The target was bL21, a protein of the large subunit of the bacterial ribosome. Its site was a patch of strands and adjoining loops in the N-terminal half, mixing hydrophobic, polar and charged side chains.

Target sequence: MYAVIESGSKQYRVTEGDVIRVEKLPVEVGKKVELERVLMVADGDETKVGTPVLEGAQVSATVKEHGRGKKIIVYKHRKNYHKKQGHRQDYTSLQIDKISAG

Starting antibody Fv: VH: QITLKESGPTLVKPTQTLTLTCTVSGFSLTSYHVNWIRQPPGKALEWLGVIVKKGDTAYNAAFMSRLTITKDNSKNQVVLTMNNMDPVDTATYYCARAKGKGGKFYFDYWGQGTLVTVSS VL: DIQMTQSPSSLSASVGDRVTITCKASQDIRDELAWYQQKPGKAPKLLIYDASTRHTGVPDRFSGSGYGTDFTFTISSLQPEDIATYFCQQYFLLPSTFGQGTKLEIK

Computed backbone of the complex, before any changes:
């Protein structure tokens, strides 16, 4: 069984036990979260999809850590303008505990 | 023999609603998923959406505000409705059957396609 | 969306030649890639799914390989009936996306 979820602006294809990095969530390490946007759940021959969200599905996860990704250098590219700006993307690591199609 | 056939208008004016019907034979709509795909002239194919065997729908986000897919299992028909057509929506429209298990939408049978021209 | 970059855009080869076509995905799609053949005025035909599995009834001269982002489709010995456009499709995430196609001609 797997699900496709959306967190932030990205999609993730997950199974139970997976660890994924999403954009930082305001939840303490060790706490459970319910992922709000489940787009699809597939289980053998059964496929459930949402339009865009599958309202009956549940994906629960445990927050494993918060961290900072590698530095991302952003250039503003304009005529006669060269500004280099460092930026780090904060993330939350989630362990997928359970997937339910509803 | 498994077949899919698209039918509907071939000329649509801007702002009008397109309705295409995919009539299937040789399989049950309760056992397979049906997808809509289009190909603008000289461009790559674009996936529009799917109606799965149990009736759920998913749409390409680029089209979802204008797109509805419905079906009638007893009539072997899948219907695409696309509102507010624009000349950039000129394309050949296909319906296709999904072969794979577990949400894998690859297409073992396709209709022959119908060219829809959107023009004043 | 996952972009599929297919090359070459066109190809001319002789009967009996080995033909190779590639697709590159903009992100990891594992093995969830299909290859299709489309002859002029005809419906597309599934050849390969899951990167390397031939669909039922597809001749052995057609094969596929790859995993992750780089995929290859091969015709081991080109036949006259293989004149067509060939394209790849990823079905790992929604929306599914397609390569632009490779038009294959016989010299």

Residues are numbered sequentially along each chain. Every structure and binding effect described here was computed, and none was measured. Each candidate was built on and compared with the reference, the best design up to that point. The first reference was the starting Fv, which could not be placed reliably on the target.

The first candidate combined heavy-chain K53S in CDR-H2 with light-chain R30E in CDR-L1, and computed binding went down. It removed one positive charge and reversed another. Neither design had a dependable pose, so the loss could not be traced to a contact or to either mutation.

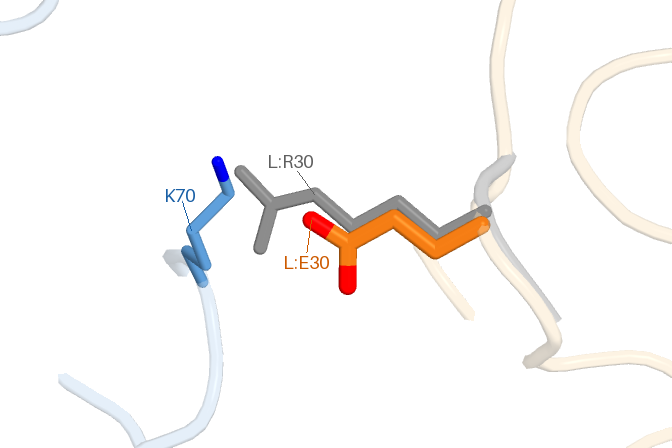
Light-chain R30E near target K70, with the old binder laid onto the new pose, the old side chain in gray, the new one in orange and the target residue in blue. Here and below, any dashes link polar atoms that lie close in one sampled model; the text counts only contacts that most of the models share.

Heavy-chain K53D and Y59N, both in CDR-H2, reduced predicted binding. A lysine became a short acid and an aromatic ring became a small amide. The binder's placement remained uncertain, leaving no contacts to explain the result.

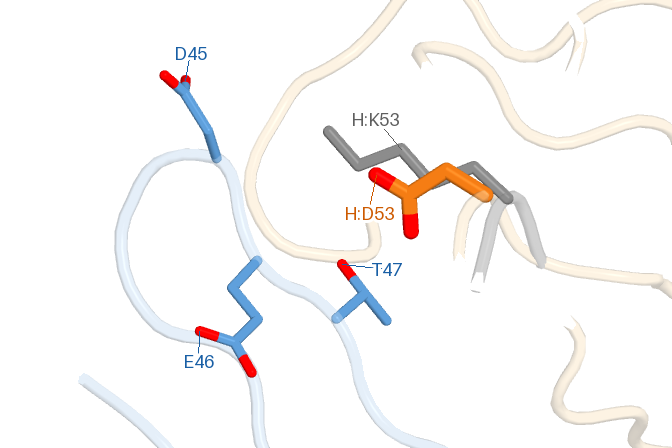
Heavy-chain K53D beside target D45, E46 and T47.

Heavy-chain G102F was predicted to weaken binding. It put a bulky ring into a glycine-rich stretch of CDR-H3. The loop may have needed glycine's small size or flexibility, although there was no reliable pose to confirm this.

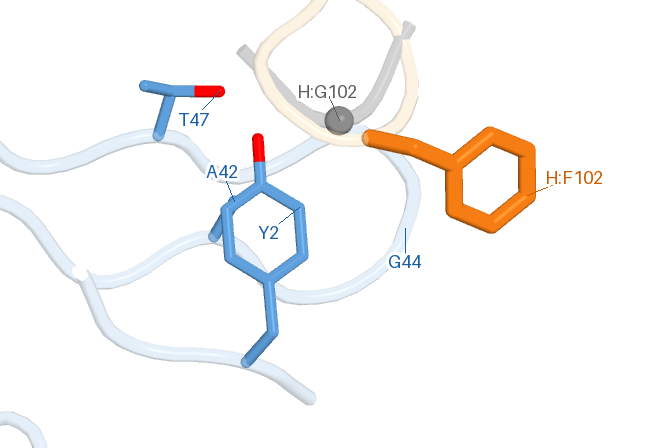
Heavy-chain G102F with target Y2, A42, G44 and T47.

With light-chain F92W in CDR-L3, computed binding went up. The Fv now adopted a credible pose, with the tryptophan lying against target R13. An indole is broader and more electron-rich than a phenyl ring, which plausibly made it a better partner for arginine's flat, positively charged group. This candidate became the reference.

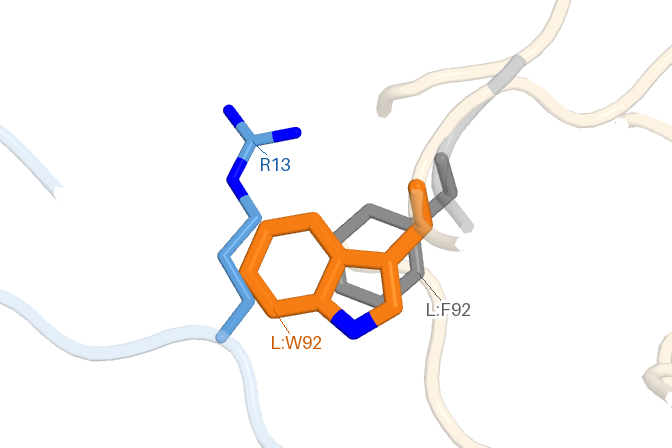
Light-chain F92W next to target R13.

Heavy-chain F105M in CDR-H3 sharply reduced predicted binding. The phenylalanine had rested against target M40, and with methionine the complex no longer had a well-defined pose. A rigid ring probably supplied a packing surface that a flexible chain could not, even though both were hydrophobic.

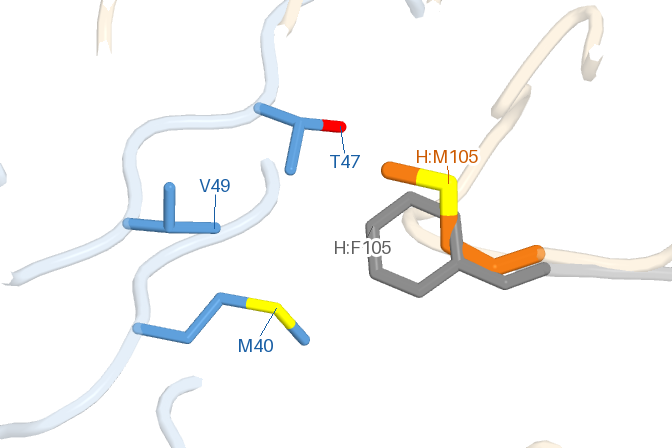
Heavy-chain F105M with target M40, T47 and V49.

Heavy-chain D56Q and T57K, neighbours in CDR-H2, were predicted to strengthen binding greatly. Like the aspartate before it, the glutamine touched target V49 and hydrogen-bonded to its backbone, but it also reached target K48. The lysine kept the backbone hydrogen bond to target T51 while giving up the one made by threonine's side chain.

The added packing may have helped, as may the more positive charge on a loop approaching target D45 and E46. The gain could not be divided between the mutations, and both were carried forward.

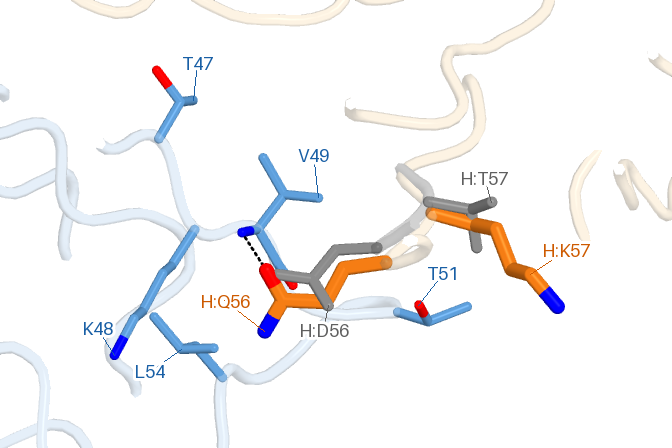
Heavy-chain D56Q and T57K along target T47, K48, V49, T51 and L54.

Computed binding fell steeply with heavy-chain K57N. The backbone hydrogen bond to target T51 was present with either residue, so the contacts did not explain the drop. The side chain evidently mattered, perhaps through lysine's length or the longer-range effect of its charge.

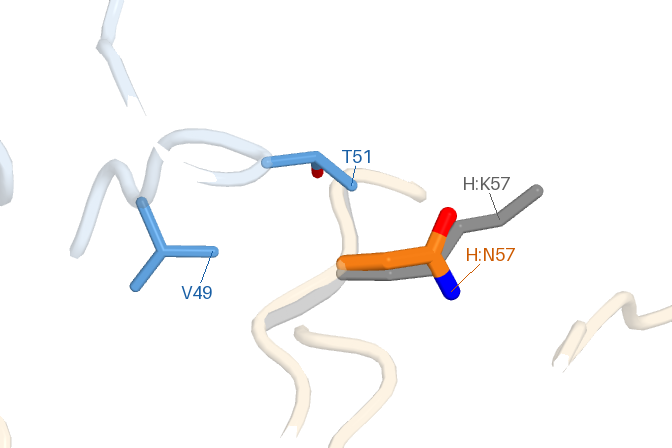
Heavy-chain K57N near target V49 and T51.

Heavy-chain H33Y in CDR-H1 and F105Y in CDR-H3 together greatly reduced predicted binding. Where the histidine had only grazed target T47, heavy-chain Y33 pressed against it and hydrogen-bonded to the backbone of target D45 and T47. Heavy-chain Y105 stayed on target M40 and added a hydrogen bond to target T47.

However, the backbones of heavy-chain G102 and G103 lost their bonds to target Y2 and T47, respectively. The tyrosines may have made their new bonds at the cost of displacing CDR-H3.

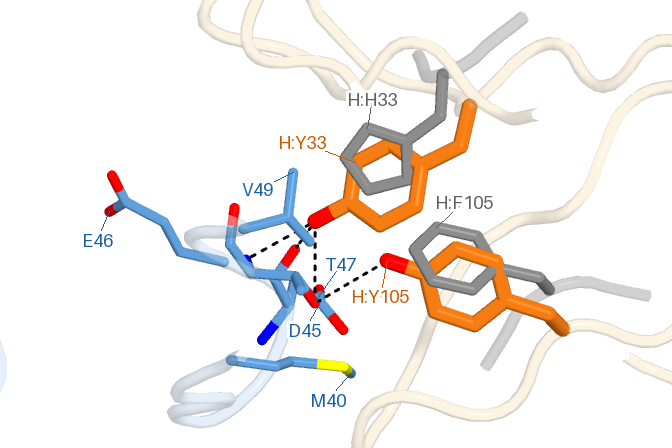
Heavy-chain F105Y and H33Y among target M40, D45, E46, T47 and V49.

The next candidate carried heavy-chain Q56I and G100H, and computed binding went far down. In the reference, the glutamine had engaged target K48 and V49, while the CDR-H3 glycine had brushed target G44, D45 and T47. The candidate could not be placed reliably. Either the missing amide or crowding by histidine could have been responsible.

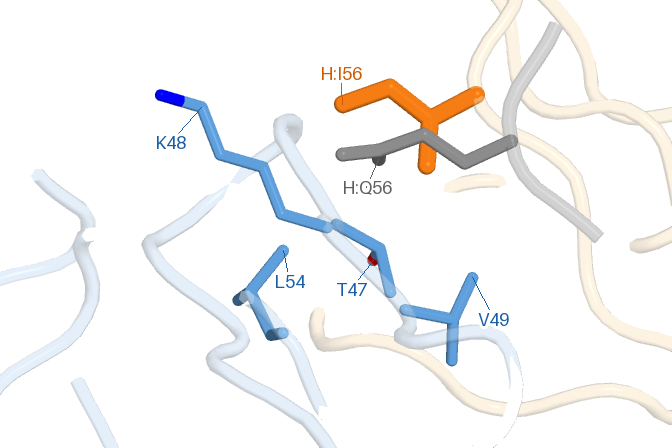
Heavy-chain Q56I with target T47, K48, V49 and L54.

Heavy-chain Y59R with G102S was predicted to weaken binding substantially. The tyrosine had lain against target T51, which the arginine hardly reached. The serine preserved glycine's backbone hydrogen bonds to target Y2 and G44. Lost aromatic packing was therefore the more visible explanation, though a cost from serine could not be excluded.

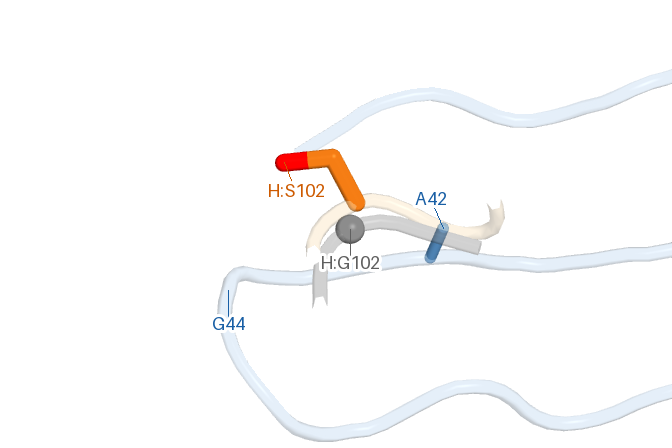
Heavy-chain G102S beside target A42 and G44.

Pairing heavy-chain K57N with G103W lowered computed binding by a large margin. In the reference, position 57 had bonded through its backbone to target T51, and the CDR-H3 glycine to target Y2 and T47. No trustworthy pose remained. Tryptophan may not have fitted where the loop ran so close to the target, but K57N had already been costly alone.

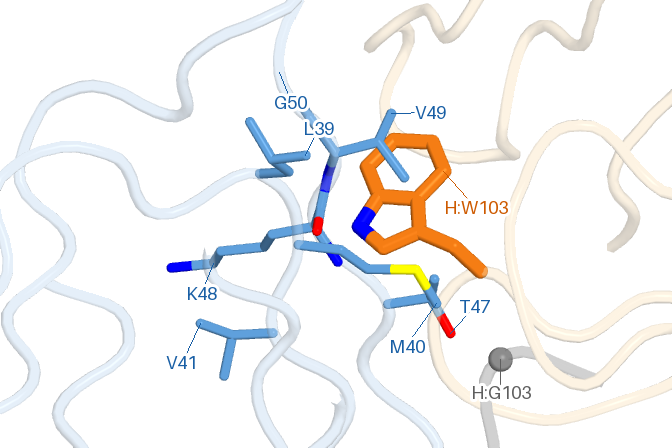
Heavy-chain G103W, laid onto the earlier design's pose, near target L39 to V41 and T47 to G50.

The light-chain reversion W92F reduced predicted binding. Phenylalanine retained both the packing and the backbone hydrogen bond with target R13, but light-chain R30 now sat close to that same arginine. Repulsion between the like charges, a smaller aromatic face, or both could account for the preference for tryptophan.

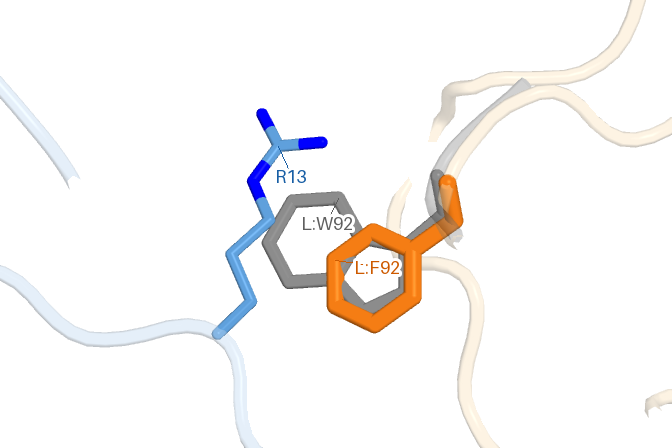
Light-chain W92F next to target R13.

Predicted binding was much reduced by heavy-chain K53Y together with light-chain L93N. The lysine had hydrogen-bonded to the backbone of target D45, and the CDR-L3 leucine had nestled against target V4 and Q11. The pose became uncertain. Losing an amine beside an acidic loop and making a hydrophobic contact polar were both plausible causes.

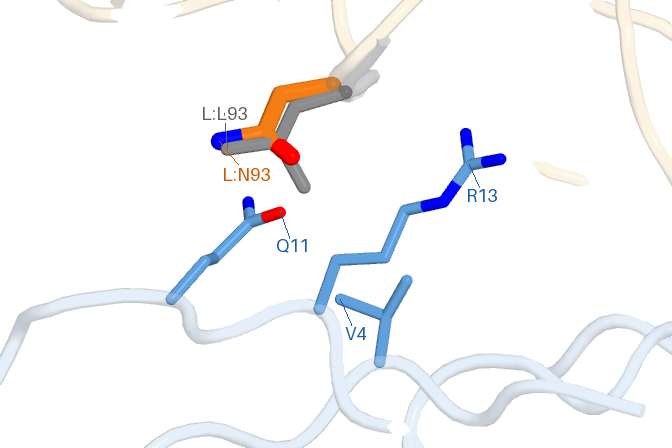
Light-chain L93N, laid onto the earlier design's pose, with target V4, Q11 and R13.

Heavy-chain A58Q in CDR-H2 and K99P in CDR-H3 improved predicted binding. The glutamine kept alanine's contact with target V49 and added hydrogen bonds to the backbone of target L39 and G50. Heavy-chain position 99 made no persistent target contact as either lysine or proline. Elsewhere, light-chain L94 gained packing against target M40, while heavy-chain G102 and G103 lost their backbone bonds to target Y2 and T47, respectively.

The amide's new bonds offered the simplest explanation, but proline may also have helped by reshaping its loop. Both mutations entered the reference.

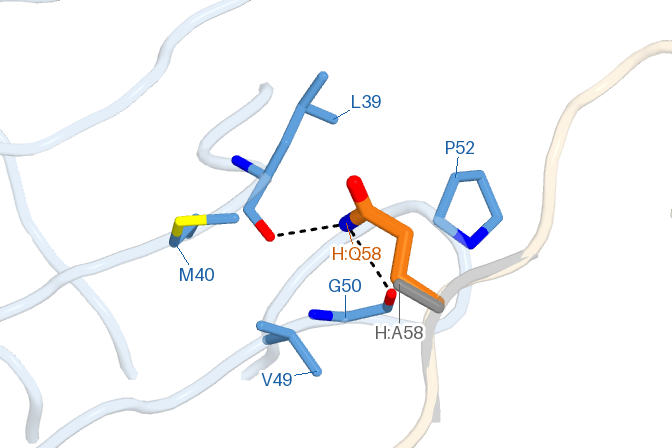
Heavy-chain A58Q among target L39, M40, V49, G50 and P52.

With heavy-chain Q56E and G102Y, computed binding dropped sharply. The glutamine had held target K48 and V49, and the glycine had bonded backbone to backbone with target G44. The candidate had no settled pose. Glutamate lacks glutamine's hydrogen-bond donor, and tyrosine added bulk where phenylalanine had already fared poorly, so either may have contributed.

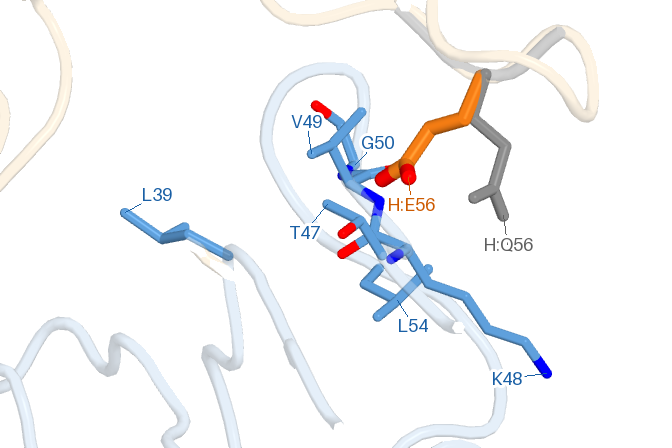
Heavy-chain Q56E, laid onto the earlier design's pose, near target L39, T47 to G50 and L54.

Light-chain L94I in CDR-L3 left predicted binding essentially unchanged. Isoleucine kept the backbone bond to target Q11 and the contact with M40, and also reached target V4 and L39. Light-chain L93 traded target V4 for R13, heavy-chain F105 gained contact with target T47, and heavy-chain Q58 lost its bond to target G50. These shifts apparently cancelled out, and the reference kept leucine.

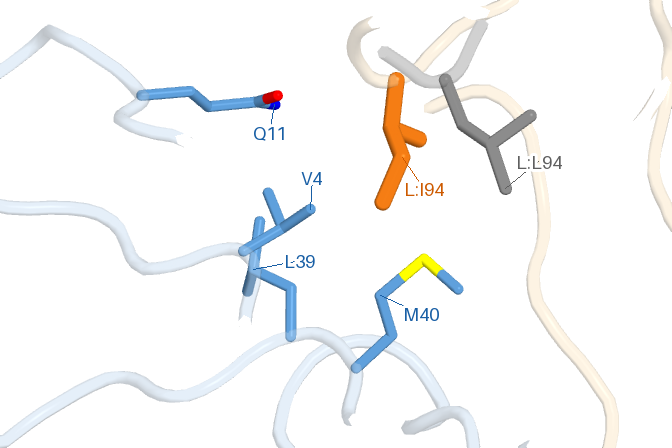
Light-chain L94I with target V4, Q11, L39 and M40.

Heavy-chain Q56I, this time alone, was predicted to weaken binding severely. Glutamine had combined packing against target K48 and V49 with a bond to the V49 backbone, and without it no reliable pose emerged. Isoleucine's branched, nonpolar side chain could not make that bond, suggesting that hydrophobic contact alone was insufficient here.

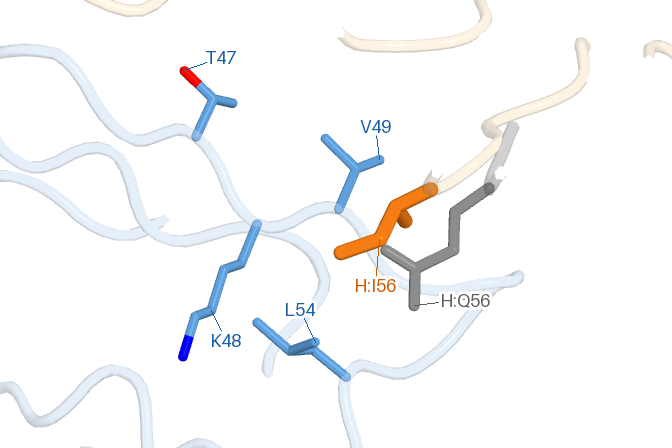
Heavy-chain Q56I beside target T47, K48, V49 and L54.

Heavy-chain V52I and Q56A in CDR-H2 sent computed binding far down. The isoleucine kept valine's contact with target V49 and extended to target T47. The alanine lost the hydrogen bond and the contact with target K48, and only skimmed V49. Shortening the glutamine was the likelier cause, although V52I was never tested alone.

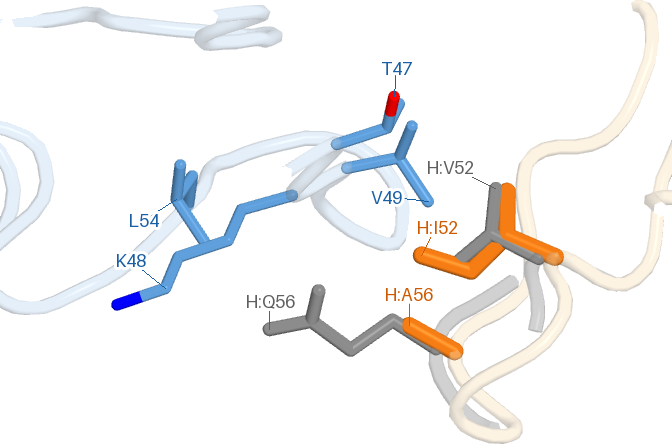
Heavy-chain Q56A and V52I with target T47, K48, V49 and L54.

The best design overall carried light-chain F92W and heavy-chain D56Q, T57K, A58Q and K99P. Its predicted binding was greatly improved over the start, and its interface was modelled with confidence.

Final Fv: VH: QITLKESGPTLVKPTQTLTLTCTVSGFSLTSYHVNWIRQPPGKALEWLGVIVKKGQKQYNAAFMSRLTITKDNSKNQVVLTMNNMDPVDTATYYCARAPGKGGKFYFDYWGQGTLVTVSS VL: DIQMTQSPSSLSASVGDRVTITCKASQDIRDELAWYQQKPGKAPKLLIYDASTRHTGVPDRFSGSGYGTDFTFTISSLQPEDIATYFCQQYWLLPSTFGQGTKLEIK

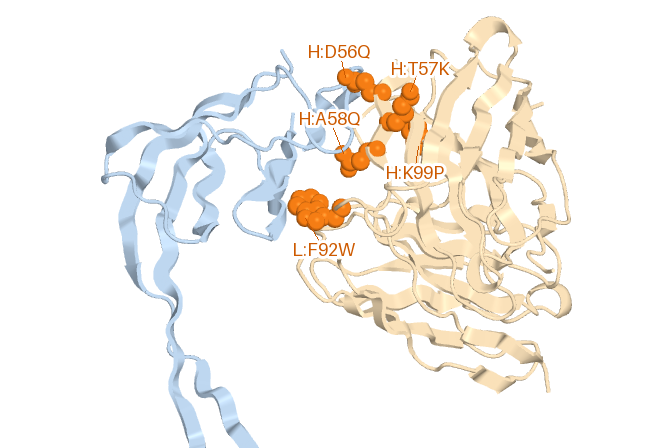
The whole final complex, with the target in pale blue, the binder in pale orange and the side chains that differ from the start as orange spheres.

Overall, the predictions favored a CDR-H2 that followed the target from D45 to T51 and offered long polar side chains to its backbone. Heavy-chain Q56 and K57 had the clearest support, since single substitutions at each were very costly, while Q58 arrived as part of a favorable pair. In the final model, heavy-chain V52 and Y59 packed against target V49 and T51, and framework M64 against target P52. Heavy-chain lysines met the target's acidic stretch: K53 bonded to the D45 backbone, and K54 and K101 formed salt bridges with E46 and D45, respectively.

In CDR-H3, the predictions favored phenylalanine at 105 against target M40, and glycines at 102 and 103, whose backbones bonded to target G44 and Y2. On the light chain, they favored tryptophan at 92 against target R13, which also formed a salt bridge with light-chain E32. Aliphatic residues at light-chain 93 and 94 covered target V4, Q11 and M40, with leucine and isoleucine about equal at 94.

The predictions argued against bulk in the CDR-H3 glycines, replacing the amide at heavy-chain 56, removing the CDR-H2 lysines, and giving up the rings at heavy-chain 59 and 105, although several of these warnings rested on paired mutations. Extra contacts did not by themselves raise computed binding. The favored binder combined amides that reached the target's backbone, positive charge near its acids, and aromatic rings against target R13 and M40.